# Minibinder against a KANL3/Tex30 alpha/beta hydrolase-like domain

## The target surface and the starting interface

The surface covered here combines the exposed edge of a strand, two stretches of helix, and the loops between them. Much of it is nonpolar, with a tryptophan at one side and a few charged residues around the rim. The target is the KANL3/Tex30 alpha/beta hydrolase-like domain-containing protein, possibly a single domain of it. The binder is a 72-residue minibinder. Complexes and binding effects alike come from a model that scores the interface; nothing is measured.

Target: MRGQIILSHGADTGPDATKVSLLAEHAETLGWRAIRPDYRREDALGLAAAVPGRLEKLCATIDACAEPPVLAGSSLGAFVSALASCRRKVAGLFLLATPTAIPGYAQPLDLATDVPSLFIHGWRDAICPLEALLGFAGNRRLPLLILDDDHRLGASLPTLAAQLQLFLDTRA

Starting binder: MKLTKEELKDLAIDASKRHNRPAILLFEVGDKLYIAIAKKGKLRILEFDDKDTFNKLLKDVLKIIKEVMDES

Backbone model:
Amino acid sequence: MRGQIILSHGADTGPDATKVSLLAEHAETLGWRAIRPDYRREDALGLAAAVPGRLEKLCATIDACAEPPVLAGSSLGAFVSALASCRRKVAGLFLLATPTAIPGYAQPLDLATDVPSLFIHGWRDAICPLEALLGFAGNRRLPLLILDDDHRLGASLPTLAAQLQLFLDTRA
Amino acid sequence: MKLTKEELKDLAIDASKRHNRPAILLFEVGDKLYIAIAKKGKLRILEFDDKDTFNKLLKDVLKIIKEVMDES
């Protein structure tokens, strides 16, 4: 069983950012093909302005996969991955530090209703406060793992890797 | 393709052990909403009635999360 996972980095960083590169490498050790699109050109337009270009690039990357991939993302990358699931068939959503809205962008957080998903969030996240995501996930009845960490989830890296392994083992 | 109730509980326990701090998992099984609290090697499960919108529960759930995470 071989699958593809696309990992989308957050704003103000790139495909070699700590979380997406660690998770990409971990997924490869699990027999998954990891793809890390570079969104820095899109991000140069600004946070809200980056979303259409990011979404276009992610959808094109999905379309290049022979089978529906798992999407993983951090912050802005998680937001765009969720939206992409509304436009393309995907095998799962592994979403870190997810904003429920992007200032200046009209579309709030949304995702396909029948796709396996997991949100992971730090309760001390000052950039994307937990209350907004808790309301979203609770009302949608979607799993949300809450850790003692901030927006970067930097103290949680071993946990993120372990959770990804369990997620991939049950999706493929 | 959904995780079972036992797999979801294992998620919370594993996260708490690796983090050496409490971990909380919100999840649904059988039309019921649950919160699993993993703390000091123990698991506590809270069950919520799914007839109400989660908005009515949000403040109470957030208070529980804050109390668990603010442990002294």

Residue numbers above 100 always belong to the target, and those up to 72 to the binder. In the starting model, binder strand 1 pairs through its backbone with the target strand at L144 and I146. Helix 1 lies near Q163 and L166, and helix 2 runs from N139 past L134 towards W123. This design is the first reference.

## Helix 1 and the loop after it

The first variant is L11G+R21Y+F54Y, and its predicted binding is strongly reduced. In helix 1, L11 covers target Q163 and L166; G11 keeps only its backbone H-bond to Q163. In the following loop, Y21 touches W123 and D148 but cannot form the salt bridge R21 makes with D148. In helix 2, Y54 loses every contact F54 had, including those with L134 and G138. Lost nonpolar cover probably contributes, though the three mutations cannot be separated. The reference stays.

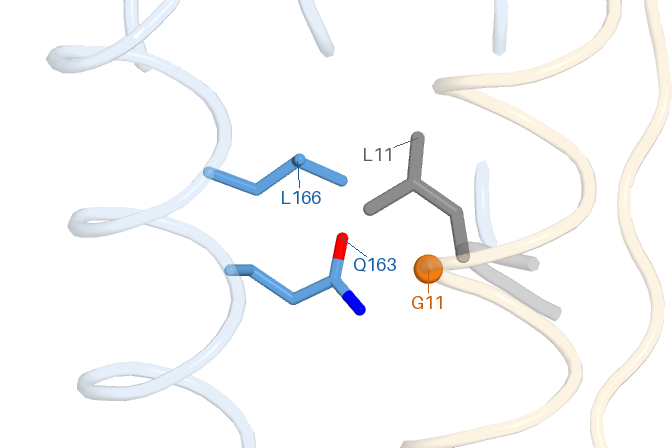
Close-up of L11G with target residues Q163 and L166 in blue, the old side chain in gray and the new one in orange. Throughout, dashed lines are the polar contacts of just the one model drawn; the text follows the consensus of the predictions, so the two can differ.

R18M, also in helix 1, outperforms the reference in silico and replaces it. R18 lies against target T159 and A162; M18 keeps T159 and trades A162 for P158. A flexible, uncharged side chain plausibly suits this mostly nonpolar patch better than arginine. Nearby, the H19 side chain gains an H-bond to the backbone of A155, while F54 gives up its contacts with G135 and N139.

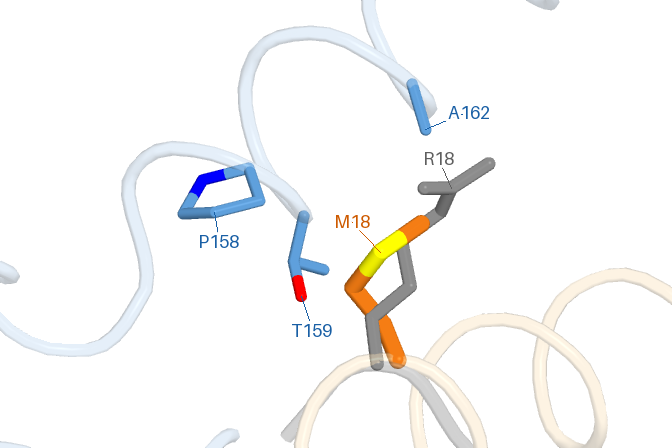
Close-up of R18M beside target residues P158, T159 and A162.

## Helix 1 and the far end of helix 2

A15T+K66W+M69Y is predicted to be highly deleterious, so the reference is kept. T15 still meets target L145 and adds contact with T159 and an H-bond to Q163. W66 stays against W123, as K66 does. Y69, however, has no lasting contact, whereas M69 covers W123, I146, L147 and D148. That loss is a likely contributor, but the bundle does not prove it.

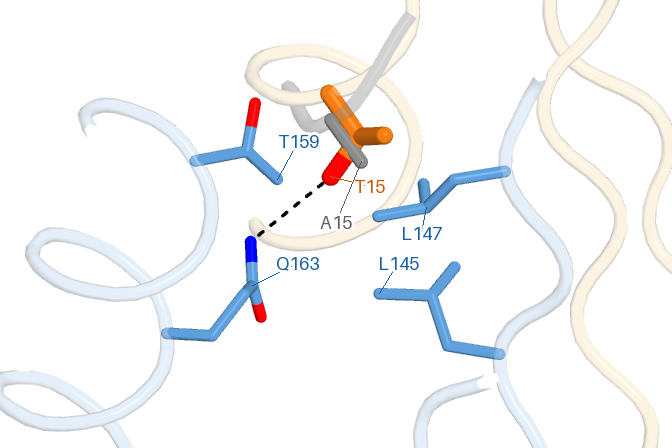
Close-up of A15T beside target residues L145, L147, T159 and Q163.

## Strand 1 and helix 2

I24A+K51R+M69Q is far inferior by the score and is not adopted. A24 keeps the strand's backbone pairing with target I146 but loses the side-chain packing. R51 swaps N139 for G138, bonding to its backbone, and sits near the like-charged R141. Q69 retains only W123. Smaller or more polar side chains on a nonpolar surface may explain much of the drop, without showing which mutation matters most.

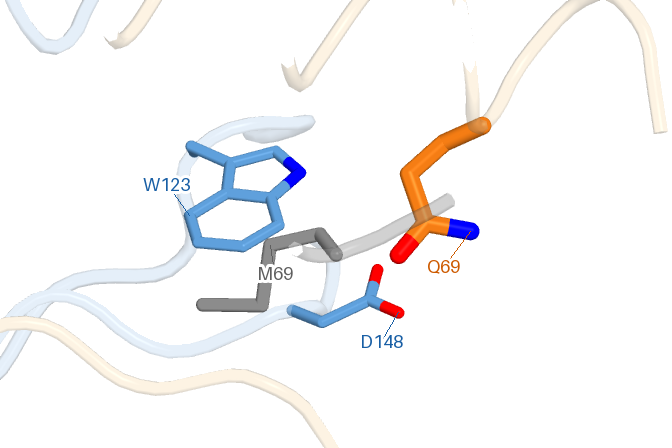
Close-up of M69Q with target residues W123 and D148, the old binder laid onto the new pose.

With L25I+L26V+K59Y, the model predicts a large loss, and the reference again stands. I25 still rests on target L145. V26 keeps its backbone pairing with L144 but no longer packs against A137 or L144. In helix 2, Y59 only grazes E131, where K59 forms a salt bridge. An uncharged tyrosine cannot replace that charge pairing, a plausible part of the loss.

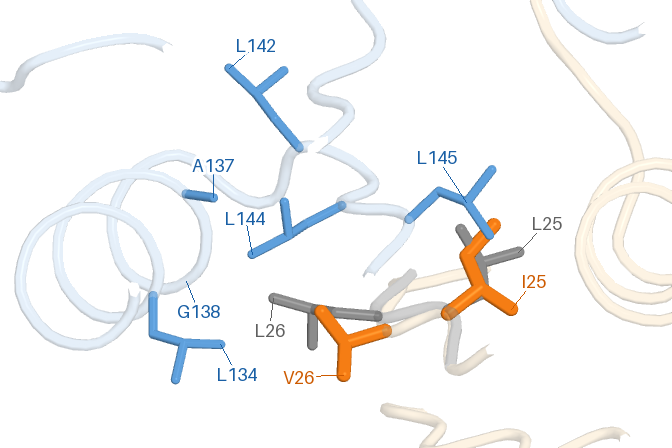
Close-up of L25I and L26V beside target residues L134, A137, G138, L142, L144 and L145.

## The W123 corner

M69F, tried alone, underperforms in silico, and the reference keeps M69. F69 touches the same four target residues as the methionine: W123, I146, L147 and D148. Elsewhere, L33 loses G138 and K51 loses N139, while V61 and I65 gain L134. These mixed changes do not explain the result.

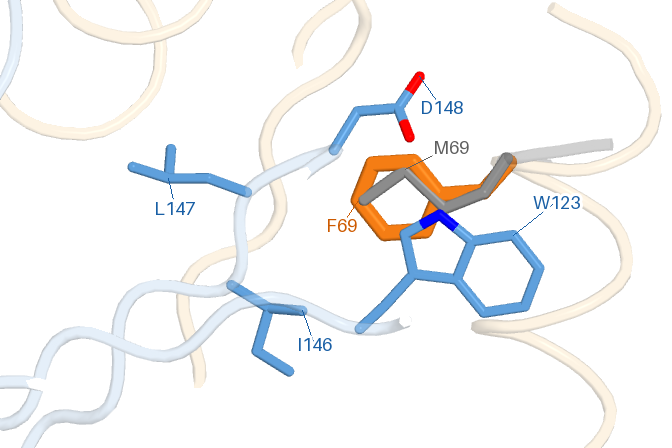
Close-up of M69F beside target residues W123, I146, L147 and D148.

## The middle of strand 1

I24R alone brings a large predicted loss and is set aside. I24 pairs through its backbone with target I146 and covers it with its side chain. The model cannot place R24 reliably, so its contacts cannot be read. A long, charged side chain is probably a poor match for nonpolar I146.

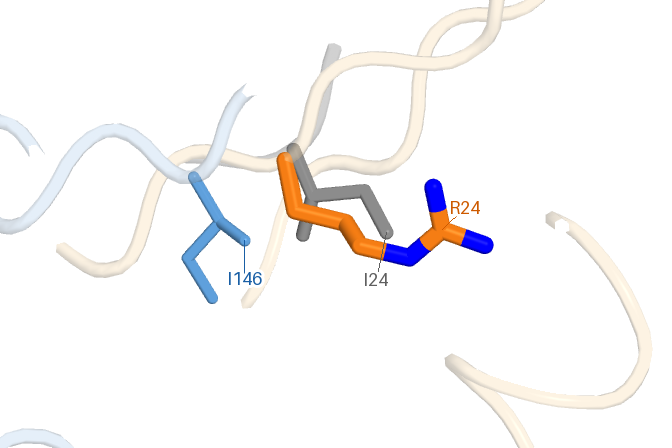
Close-up of I24R beside target residue I146.

Next door, A23K is also strongly deleterious by prediction, leaving the reference as it was. A23 makes only marginal contact with target L145, I146 and L147, while K23 settles against L147. Meanwhile M18 loses both P158 and T159, and H19 loses its H-bond to the backbone of A155. The bulk and charge of lysine may be hard to fit where alanine sits.

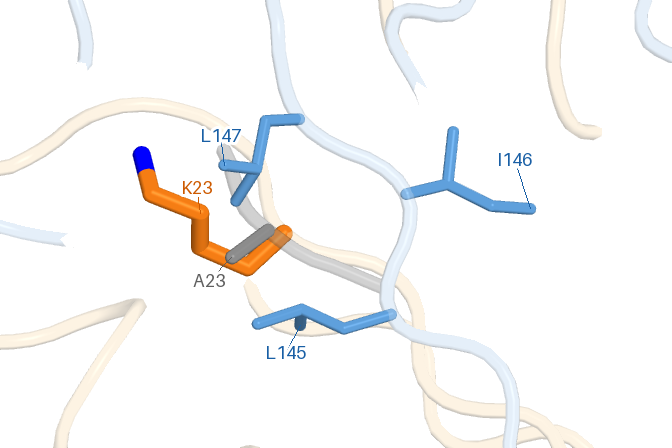
Close-up of A23K beside target residues L145, I146 and L147.

## Strand 1 and the middle of helix 2

F27T+L58K+I65Y greatly reduces predicted binding, and none of it is kept. T27 makes firmer contact with target P143 than F27 does. K58 still reaches L134 but drops G135. Y65 gives up L130, keeps I146, and gains W123 and an H-bond to the backbone of D148. New contacts evidently do not rescue this bundle; placing a charge against L134 is one possible cost.

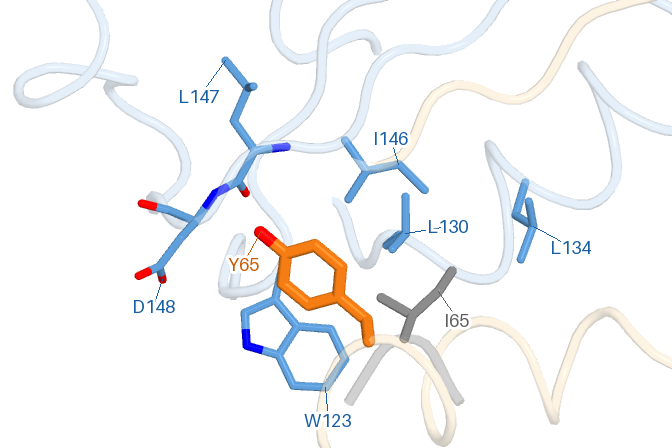
Close-up of I65Y beside target residues W123, L130, L134, I146, L147 and D148.

## The loop facing D148

R21M, a single mutation, is far inferior to the reference by the score, so R21 remains. Both side chains lie against target D148, but only arginine offers it a positive charge, which probably matters here. Farther away, M18 loses T159 and L26 loses A137 and L144.

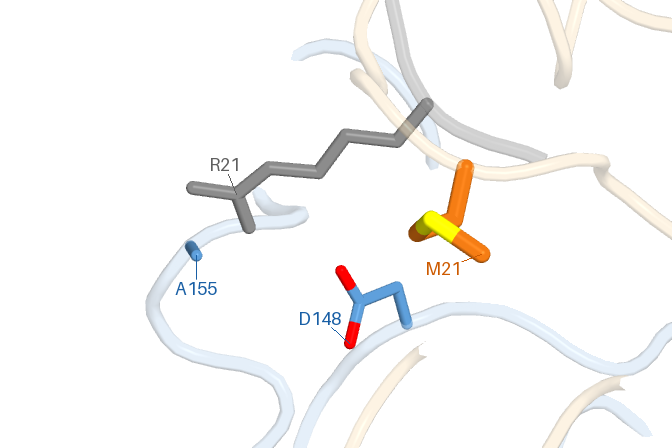
Close-up of R21M beside target residues D148 and A155.

## Helix 1 and both ends of helix 2

A15T+K51P+M69F shows a predicted gain, and all three mutations enter the new reference. T15 keeps target L145 and adds an H-bond to Q163. P51 touches N139 and R141, where K51 meets only N139. F69 holds the same four residues as M69. Removing a positive charge near R141 may help, but the gain belongs to the combination. M69F scores worse alone in the earlier background, and A15T and K51P are not isolated. The gain also comes despite the loss of the salt bridge between E28 and R141.

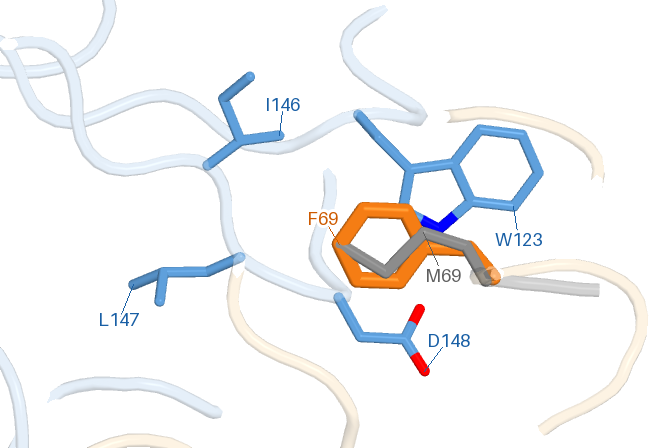
Close-up of M69F beside target residues W123, I146, L147 and D148.

## The tail of helix 2

D70L leaves predicted binding essentially unchanged, and D70 is retained. Both side chains rest against target W123, whose broad aromatic face may accommodate either. The one other change is that M1 loses contact with L118.

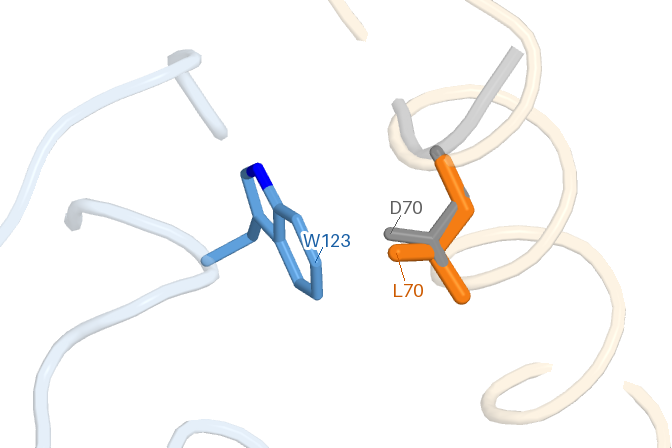
Close-up of D70L beside target residue W123.

## Helix 1 opposite helix 2

H19F+L58M+L62V is predicted to be neutral overall and is not carried forward. H19 makes H-bonds to the side chain and backbone of target T159; F19 loses them and shifts towards D148 and A155, still touching S156. M58 keeps L134 but not G135, and V62 keeps E131 but not L130. K59 also loses its salt bridge with E131. The contacts alone do not show why these losses carry no net penalty.

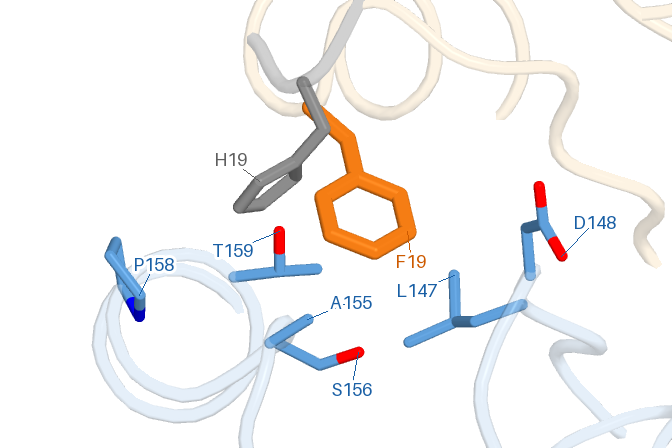
Close-up of H19F beside target residues L147, D148, A155, S156, P158 and T159.

## Strand 2 and the R141 rim

K32F+L33N+D70E has reduced predicted binding, and the reference is unchanged. F32, like K32, only skims target R141. N33 replaces L33's packing against G138 and R141 with a side-chain H-bond to the backbone of G138. E70 still meets W123. Less nonpolar cover from the smaller, polar asparagine may contribute, but the bundle leaves this open.

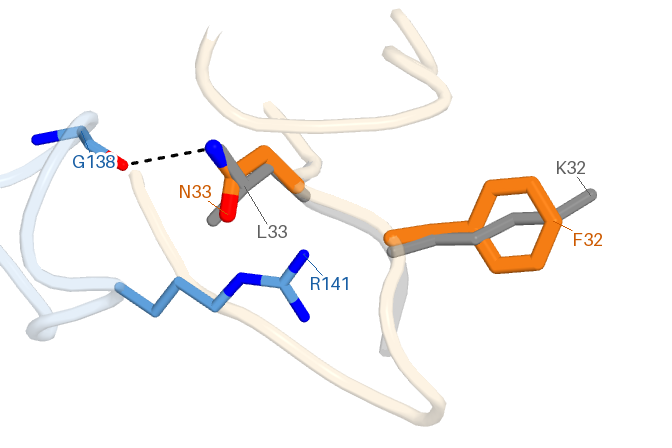
Close-up of K32F and L33N beside target residues G138 and R141.

## The D148 loop and the end of helix 2

P22M+I65M+S72D is heavily disfavored by the predictions, so the reference holds. M22 moves from the margin of target D148 to W123. M65 also turns to W123, abandoning L130 and I146, while D72 loses the slight contact S72 has with D148. The nonpolar cover lost at position 65 is a plausible factor, not an isolated cause.

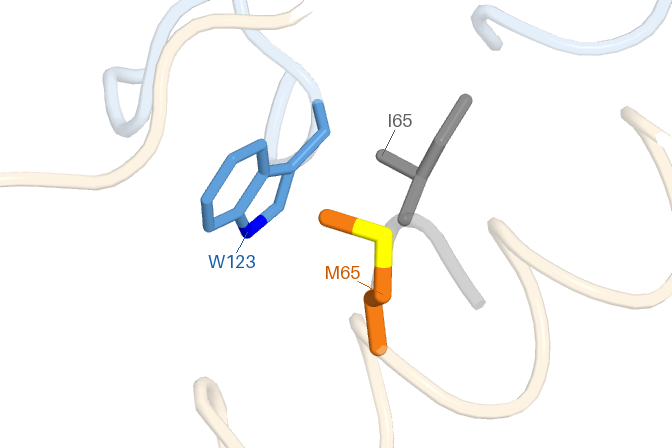
Close-up of I65M with target residue W123, the old binder laid onto the new pose.

## Helix 1 and the center of helix 2

L11A+L62I+K66P suffers a large predicted loss and is not adopted. A11 merely brushes target Q163 and L166, which L11 covers. I62 exchanges L130 for L134 and keeps E131, while P66 still touches W123. Nearby, M1 loses L118 and L166, and M18 loses T159. Alanine is probably too small to fill leucine's place, though the other two mutations may matter as well.

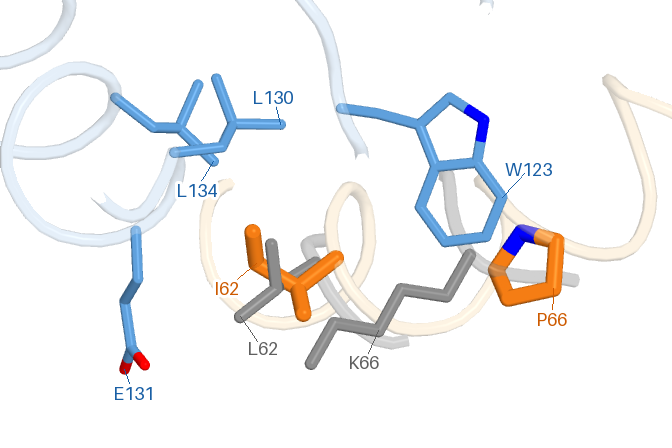
Close-up of L62I and K66P beside target residues W123, L130, E131 and L134.

## The overall best design

The best design is the reference carrying R18M, A15T, K51P and M69F. Its predicted binding is far better than that of the starting design, and its interface is modelled with confidence.

Final binder: MKLTKEELKDLAIDTSKMHNRPAILLFEVGDKLYIAIAKKGKLRILEFDDPDTFNKLLKDVLKIIKEVFDES

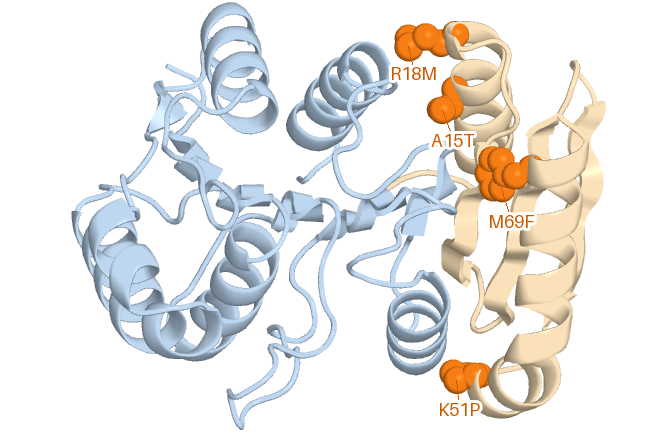
The whole final complex, target in pale blue and binder in pale orange, with the side chains that differ from the start as orange spheres.

## What this target wants from a binder

The predictions favor a strand that pairs with target L144 and I146, with a nonpolar side chain at 24 and a small one at 23. Arginine at 24 and lysine at 23 each cause a large predicted loss alone. Position 21 favors arginine facing D148: methionine fails alone, and tyrosine fails within a bundle.

On helix 1, methionine at 18 is favored over arginine beside P158 and T159. Leucine at 11 appears valuable against L166, since glycine and alanine both lose that cover, though only in bundles. Threonine at 15 can bond to Q163, but it appears in both a gaining and a losing combination.

On helix 2, nonpolar side chains seem to suit positions 54, 58, 62 and 65 along L130 and L134, with evidence only from bundles. Position 69 needs broad cover of W123 and I146. Phenylalanine works in the final combination yet loses alone in the earlier background, while tyrosine and glutamine appear only in losing bundles. Proline at 51 belongs to a gaining combination and arginine to a losing one, a tentative case against positive charge near R141. Position 70 tolerates aspartate or leucine against W123.

The main things to avoid are charge against the nonpolar strand, loss of the positive charge facing D148, and shrinking the side chain over L166. A contact count is not enough: some variants keep or gain contacts and still score worse.